# An antibody Fv against Protein S100

Target, Protein S100: MSHPTETERCIESLIAVFQRYAGRNRKNNTLSKTEFLAFMNTELAAFTKNQKDPGVLDRMMKKLDLNCDGQLDFQEFLNLIGGLAVACHESFLSAPQKHI

Starting heavy and light chains, each numbered sequentially: VH: QVQLQQSDAELVKPGASVKISCKASGYTFTNYATHWAKQKPEQGLEWIGYIWVGRNTIKYNEKFKGKATLTADKSSSTAYMQLNSLTSEDSAVYFCKRPAGNHWGQGTTLTVSS VL: DIQMTQSPASLSVSVGETVTITCRASENIDEGLAWYQQKQGKSPQLLVYAADLLEDGVPSRFSGSGSGTQYSLKINSLQSEDFGSYYCQHSYNGTRTFGGGTRLEIK

Co-folded model of the target and the binder:
């Protein structure tokens, strides 16, 4: 049996993290607002710590939840991840190796 | 500016069908669902369902399955709701809505009478 | 289906009073609850998203709270423009159900 590729492992890891935070009473398919905040404060703690605005996570929730059901599905979660990935990549392009 | 323009009021006979339109402007139609609600004065608001063209998703309140059919035309940015086998219980104001903010159509009054 | 029990059905109050409207869901909805205001002859207007997040442009005298199955909308220092009907709506699991509504009238 062939091993998964590096990209496949990254995808599997994103699925696993999402499912770890997504409530079991919703079959691990969506993040509630509280679960989204827990995810941000745990898995993206460095990003969250750097935000000076106490309302930033609430505004992110509103922006990501396109159907306004108070929940984030996996696609909406990936929109967050994609946005952060783009921001990180642009930071490397403009300020070489000045990170962390 | 986000706008949802609904079709004019309808007066129809029992047993007929009607198709109510909701034309969206001021945003990318495929990025958001279009929701539908029914309002009778004595019963308040009822959610009918939504159609989300960009995600190829349609969801119905079980109460309205078989009564309502949601469709959309991407090229005209218009959502449609067809109501079948009309009875007096279908007489109401019907609203369309975009989620994310306060974006409602003006309402379409449907009167079903003989 | 998740049932929404909204109370009271109507309320007669004076300008300046504080009002609390409640909604109970038949099962846990994980803060998937919105509050709407509706004036007669008009479309509903969103006040509160996700139990406690105030919609842009809504006065700070409005606030939402609750978790699990119990939720409330509070209006501090009621103003004359606040009279009308109020509805809660759950949005749990991608479906929606409105509460029965609360008519808020001038005493």
């Amino acid at each position: 049996m062939s091993h998964p590729t590096e990209t496949e492992r990254c995808i599997e890891s994103l699925i696993a993290v999402f499912q770890r935070y997504a409530g079991r009473n919703r079959k691990n398919n969506t993040l509630s607002k509280t679960e989204f905040l827990a995810f941000m404060n745990t898995e993206l703690a460095a990003f969250t710590k750097n935000q000076k605005d106490p309302g930033v996570l609430d505004r992110m929730m509103k922006k990501l939840d396109l159907n306004c059901d108070g929940q984030l599905d996996f696609q909406e979660f990936l929109n967050l991840i994609g946005g952060l990935a783009v921001a990180c990549h642009e930071s490397f392009l403009s300020a070489p190796q000045k990170h962390i | 500016q986000v706008q949802l323009q609904q079709s004019d009021a309808e007066l129809v006979k029992p047993g007929a069908s009607v198709k109510i339109s909701c034309k969206a402007s001021g945003y990318t139609f495929t990025n958001y669902a279009t929701h539908w609600a029914k309002q009778k004065p004595e019963q308040g608001l009822e959610w009918i369902g939504y159609i989300w063209v960009g995600r190829n998703t349609i969801k119905y309140n079980e109460k309205f399955k078989g009564k309502a059919t949601l469709t959309a035309d991407k090229s005209s940015s218009t959502a449609y709701m067809q109501l079948n086998s009309l009875t007096s219980e279908d007489s109401a104001v019907y609203f369309c809505k975009r989620p994310a903010g306060n974006h409602w159509g003006q309402g379409t009054t449907l009167t079903v009478s003989s | 289906d998740i049932q929404m029990t909204q109370s009271p059905a109507s309320l007669s109050v004076s300008v300046g009073e504080t009002v609390t409207i409640t909604c109970r869901a038949s099962e846990n909805i994980d803060e998937g609850l919105a509050w709407y205001q509706q004036k007669q002859g008009k479309s509903p207007q969103l006040l509160v998203y996700a139990a406690d997040l105030l919609e842009d442009g809504v006065p700070s005298r409005f606030s939402g709270s609750g978790s699990g199955t119990q939720y409330s909308l509070k209006i501090n220092s009621l103003q004359s423009e606040d009279f009308g009907s109020y509805y809660c709506q759950h949005s749990y699991n991608g479906t929606r159900t409105f509460g029965g509504g609360t008519r808020l009238e001038i005493k």

All structures and outcomes here are computed predictions, and none has been measured in the laboratory.

## Light CDR1 and the heavy loops

The first candidate replaces E with G at light position 31 and ranks far lower than the starting design. Light E31 forms a salt bridge with target K33 and a hydrogen bond to target T34. Glycine can supply neither and makes the backbone more flexible, which may explain why no reliable binding arrangement emerges.

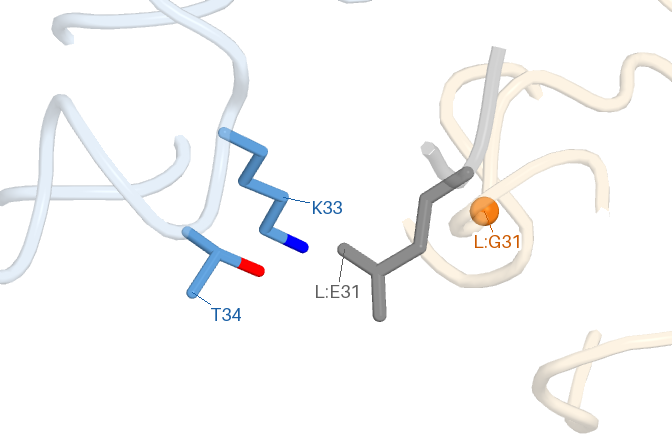
E to G at light position 31 beside target K33 and T34, with the old side chain gray, the new one orange and target residues blue. Dashes in these pictures mark polar contacts in a single prediction; the discussion ignores those that don't recur across predictions.

With Y to W at heavy position 32 and A to P at heavy position 100, the modelled interface deteriorates sharply. Both original residues only graze target L66, and heavy A100 also brushes target C68. The candidate has no dependable placement on the target. Extra bulk or a constrained backbone could be responsible, but the replacements cannot be judged separately.

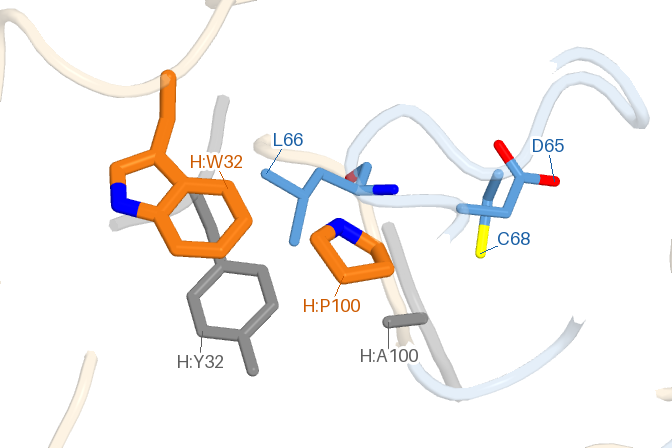
Y to W at heavy position 32 and A to P at heavy position 100, near target D65, L66 and C68.

Combining N to D at heavy position 56 with P to G at heavy position 99 leaves the ranking essentially unchanged. Neither residue at heavy 56 keeps a lasting contact. Heavy P99 rests against target L66, N67 and C68, whereas glycine makes a backbone hydrogen bond with C68, and heavy A100 gains packing and a backbone bond with target L66. These gains may offset the lost ring. The starting design remains the current lead.

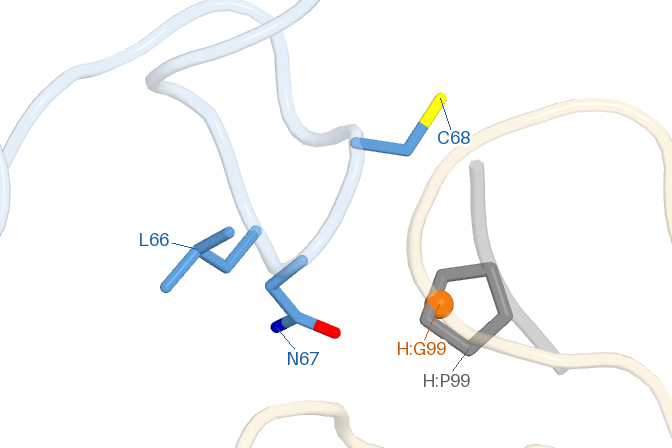
P to G at heavy position 99, with target L66, N67 and C68.

## Around the light-chain loops

Y to W at light position 92 ranks about level with the current lead and is not kept. Tryptophan preserves the packing against target R26 but loses tyrosine's hydrogen bonds to target N25. Light D30 gains a hydrogen bond to target S32 while approaching the like charge of target E35, so gains and losses plausibly cancel.

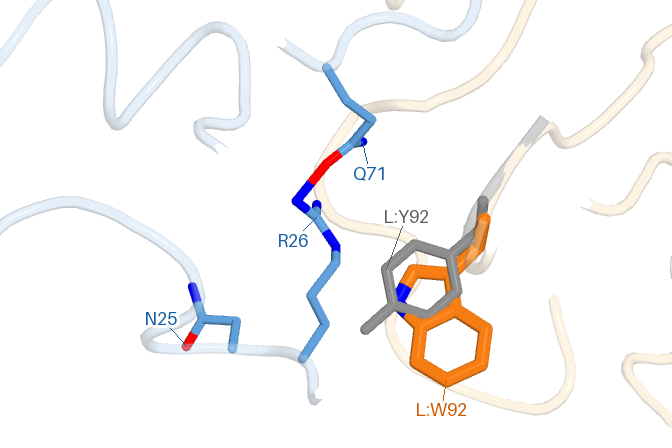
Y to W at light position 92, with target N25, R26 and Q71.

Computed binding goes down steeply with G to D at light position 32 and D to L at light position 52, and the complex cannot be modelled with confidence. Light G32 lies at the edge of target D69, where an added carboxylate could be repelled. Leucine, meanwhile, cannot maintain light D52's salt bridge with target K33. Either effect could account for the drop.

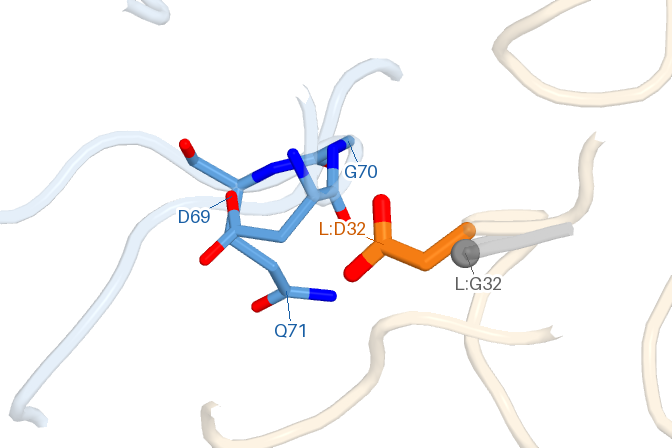
G to D at light position 32, overlaid on the earlier design's pose near target D69, G70 and Q71.

The candidate with L to F at light position 54 and G to P at light position 94 ranks much worse. Light L54 bonds to target K62 through its backbone, and light G94 has no persistent contact. The candidate's placement is uncertain, and these contacts do not explain why, although proline might distort the loop.

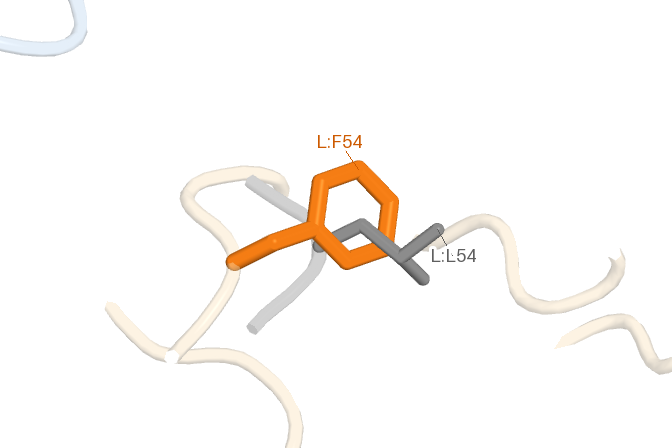
L to F at light position 54, with no target residue close enough to draw.

I to L at light position 29 makes no appreciable difference to the ranking. Both side chains only skim target Q71, consistent with a conservative exchange at the periphery. The current lead stands.

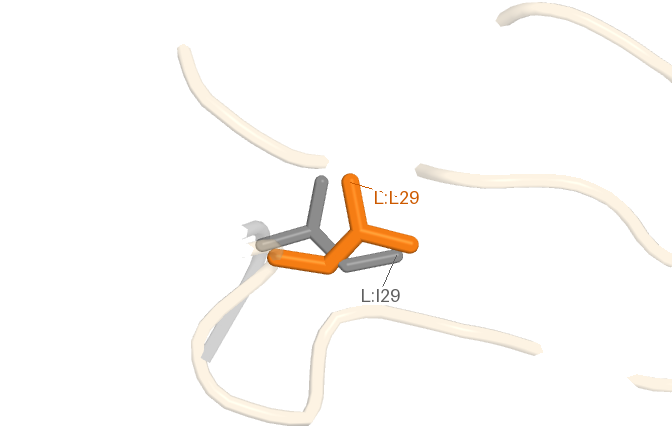
I to L at light position 29, with no target residue near enough to appear.

## The target surface from D58 to C68

The modelled interface improves with L to W at light position 53. Leucine lies against target K33, D58 and K62, and tryptophan covers these while also reaching target M61. Its broad ring probably suits the methionine and the hydrocarbon stems of the lysines. The gain comes even though light E31 loses its bond to target T34 and light Y49 loses contact with target D65. This candidate becomes the current lead.

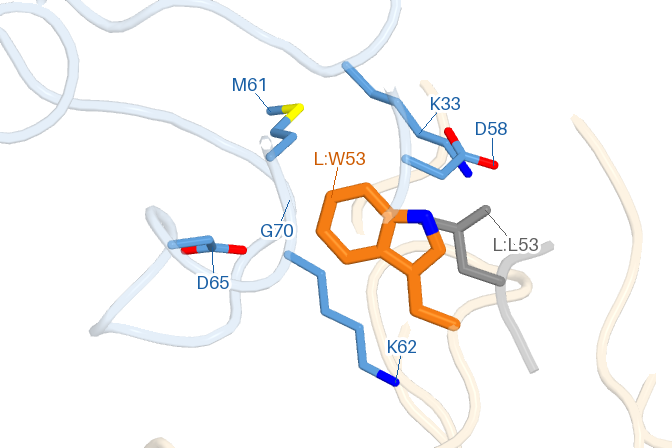
L to W at light position 53, with target K33, D58, M61 and K62 among the residues drawn.

Adding A to R at heavy position 100 ranks higher again and is carried forward. Where alanine hardly reaches target L66 and C68, arginine lies along them and K63, donating hydrogen bonds to the target backbone at K62 and K63. A long, positive side chain likely suits the exposed carbonyls at this helix end. Elsewhere, light E31 gains packing against target K33, and light S91 gains a backbone bond to target Q71.

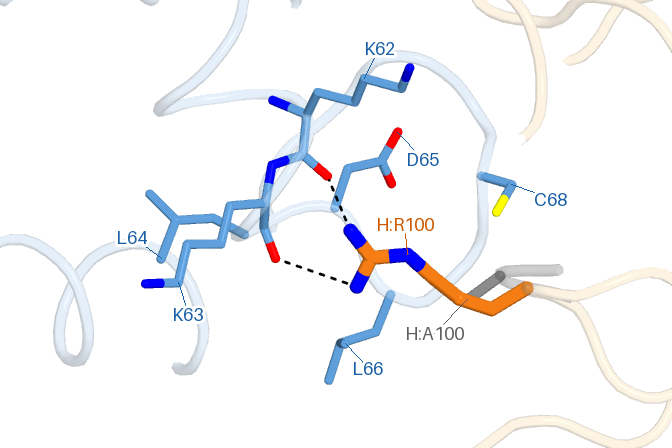
A to R at heavy position 100, beside the target stretch from K62 to C68.

## The acidic patch and the D65 loop

R to W at heavy position 55 sends computed binding far down, leaving no trustworthy model of the complex. Heavy R55 forms salt bridges with target D73 and E76 and a hydrogen bond to target Q75, while packing against D73 and Q75. A bulky, neutral ring appears a poor match for this acidic patch.

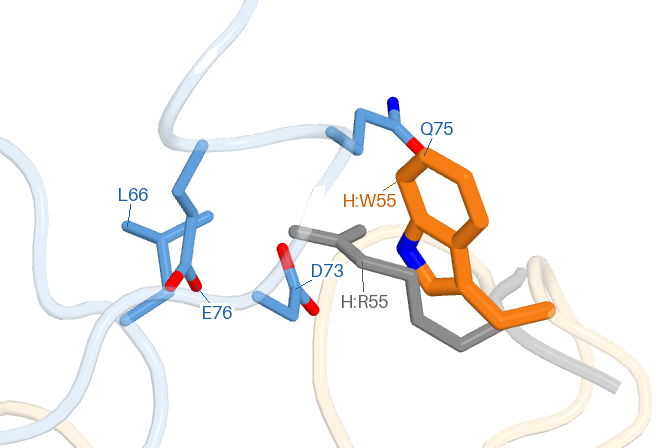
R to W at heavy position 55, overlaid on the earlier design's pose near target D73, Q75 and E76.

Y to G at light position 49 also ranks far below the current lead. This framework tyrosine sits against target K62 and C68, and glycine holds no stable contact, probably leaving a gap. Light S91 loses its bond to target Q71, and new packing between light N93 and target K27 evidently does not compensate.

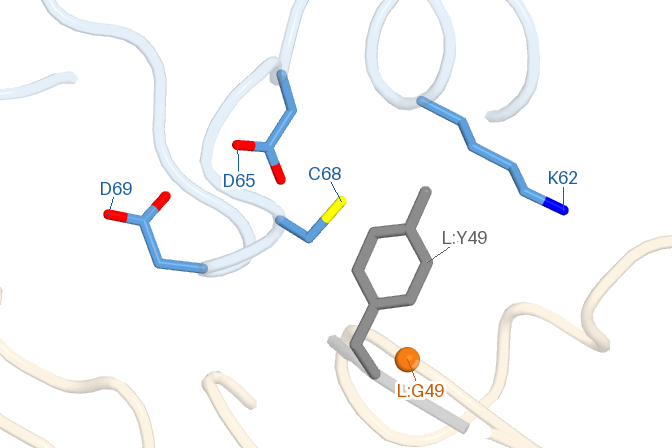
Y to G at light position 49, with target K62, D65, C68 and D69.

The ranking holds roughly steady for R to K at heavy position 100. Lysine still lies against target L66 and C68, gives up the contacts with K63, and bonds to the target backbone at K62 and D65. Length and a positive tip seem to matter more than the exact bonding pattern. The current lead keeps arginine.

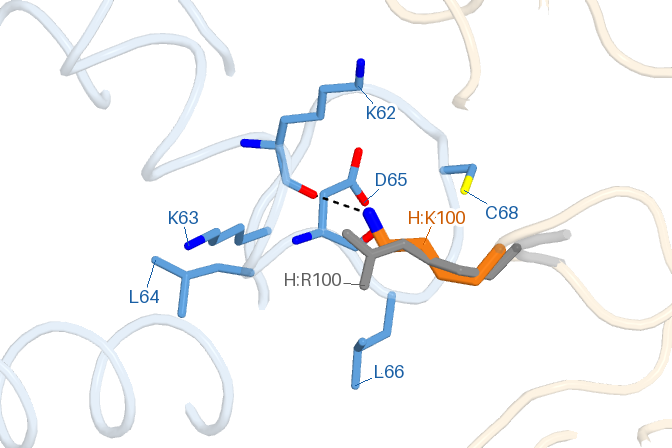
R to K at heavy position 100, beside target K62 through L66 and C68.

A to L at light position 50 ranks much lower. Leucine retains the backbone bond to target K33 and adds packing against target K33, M61 and G70. Light Y49, E55 and R96 also gain contacts, while light S91 loses its bond to target Q71. The contacts alone do not explain the fall, though leucine may crowd a tight space and shift the fit.

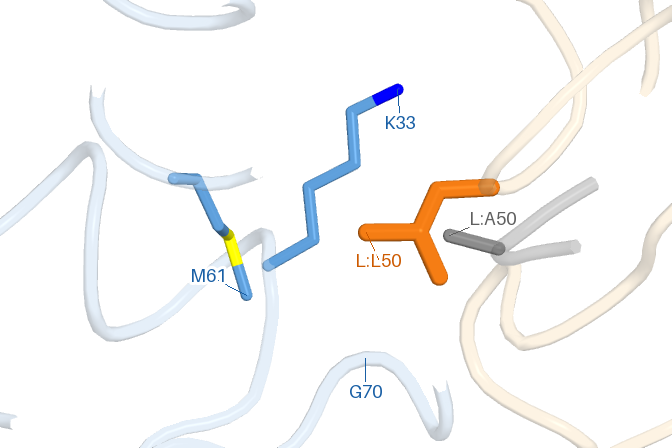
A to L at light position 50, with target K33, M61 and G70.

## CDR2 and CDR3 of both chains

Together, P to G at heavy position 99 and Y to W at light position 92 rank better, giving a new current lead. Proline's packing against target N67 and C68 gives way to glancing contact. At light 92, tyrosine's packing against target R26 and backbone bond to Q71 are exchanged for broad contact with target R24, N25, S32 and Q71. Both replacements appeared in earlier candidates that ranked level, so the benefit may depend on their pairing or on light W53 and heavy R100. Neither can be credited alone.

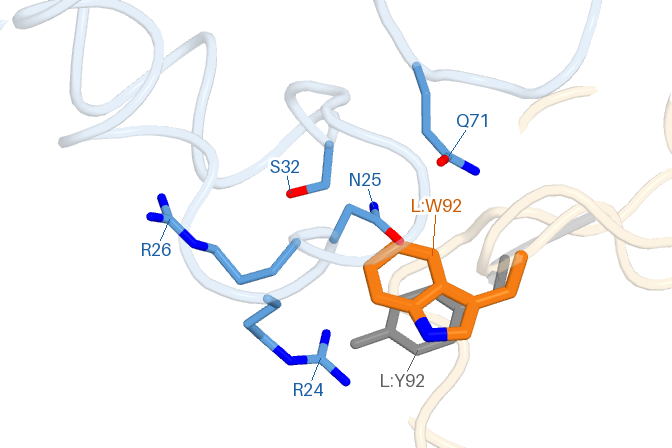
Y to W at light position 92, with target R24, N25, R26, S32 and Q71.

With R to K at heavy position 55 and W to L at light position 53, the modelled interface deteriorates greatly. Lysine keeps the salt bridges to target D73 and E76 but loses the packing and the bond to Q75. Leucine meets the same target residues as tryptophan, with a smaller surface. Heavy R100 and light D30 also rearrange their bonds. Leucine ranked below tryptophan here before, but each replacement's share of this drop is unknown, and neither is kept.

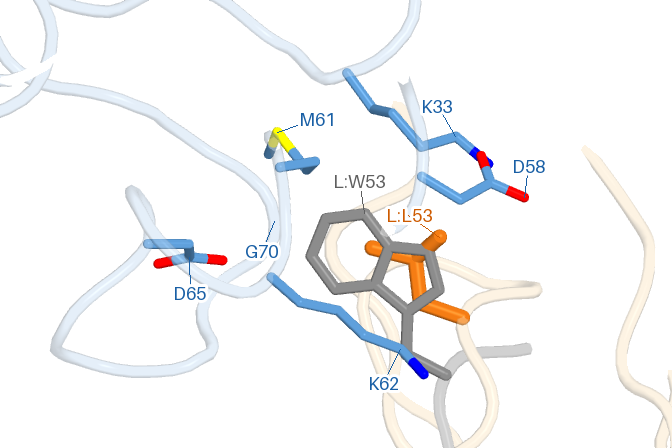
W to L at light position 53, with target K33, D58, M61 and K62 among the residues drawn.

## What the predictions favor

The best design carries L to W at light position 53, A to R at heavy position 100, P to G at heavy position 99 and Y to W at light position 92. It ranks far higher than the start, and its interface is predicted with confidence.

Final sequences: VH: QVQLQQSDAELVKPGASVKISCKASGYTFTNYATHWAKQKPEQGLEWIGYIWVGRNTIKYNEKFKGKATLTADKSSSTAYMQLNSLTSEDSAVYFCKRGRGNHWGQGTTLTVSS VL: DIQMTQSPASLSVSVGETVTITCRASENIDEGLAWYQQKQGKSPQLLVYAADWLEDGVPSRFSGSGSGTQYSLKINSLQSEDFGSYYCQHSWNGTRTFGGGTRLEIK

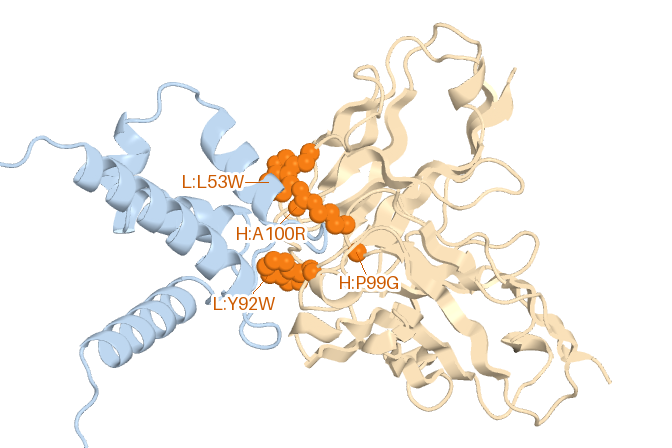
The final complex, with the target pale blue, the binder pale orange and side chains that differ from the start as orange spheres.

The predictions favor matched charges on both flanks: arginine at heavy 55 facing target D73, Q75 and E76, and acids at light 31 and 52 facing target K33, although light 52 is never varied alone. Between them, they favor aromatic rings at light 49 and 53 around target K62, and a long, positive side chain at heavy 100 to reach the target backbone and cover L66 and C68. Heavy H35, heavy W52 and light R96 hold target N67 and remain unvaried. Tryptophan at light 92 is best kept together with glycine at heavy 99.

The models argue against reducing light 31 or 49 to glycine, putting a neutral ring at heavy 55, or enlarging light A50 to leucine, even though that adds contacts.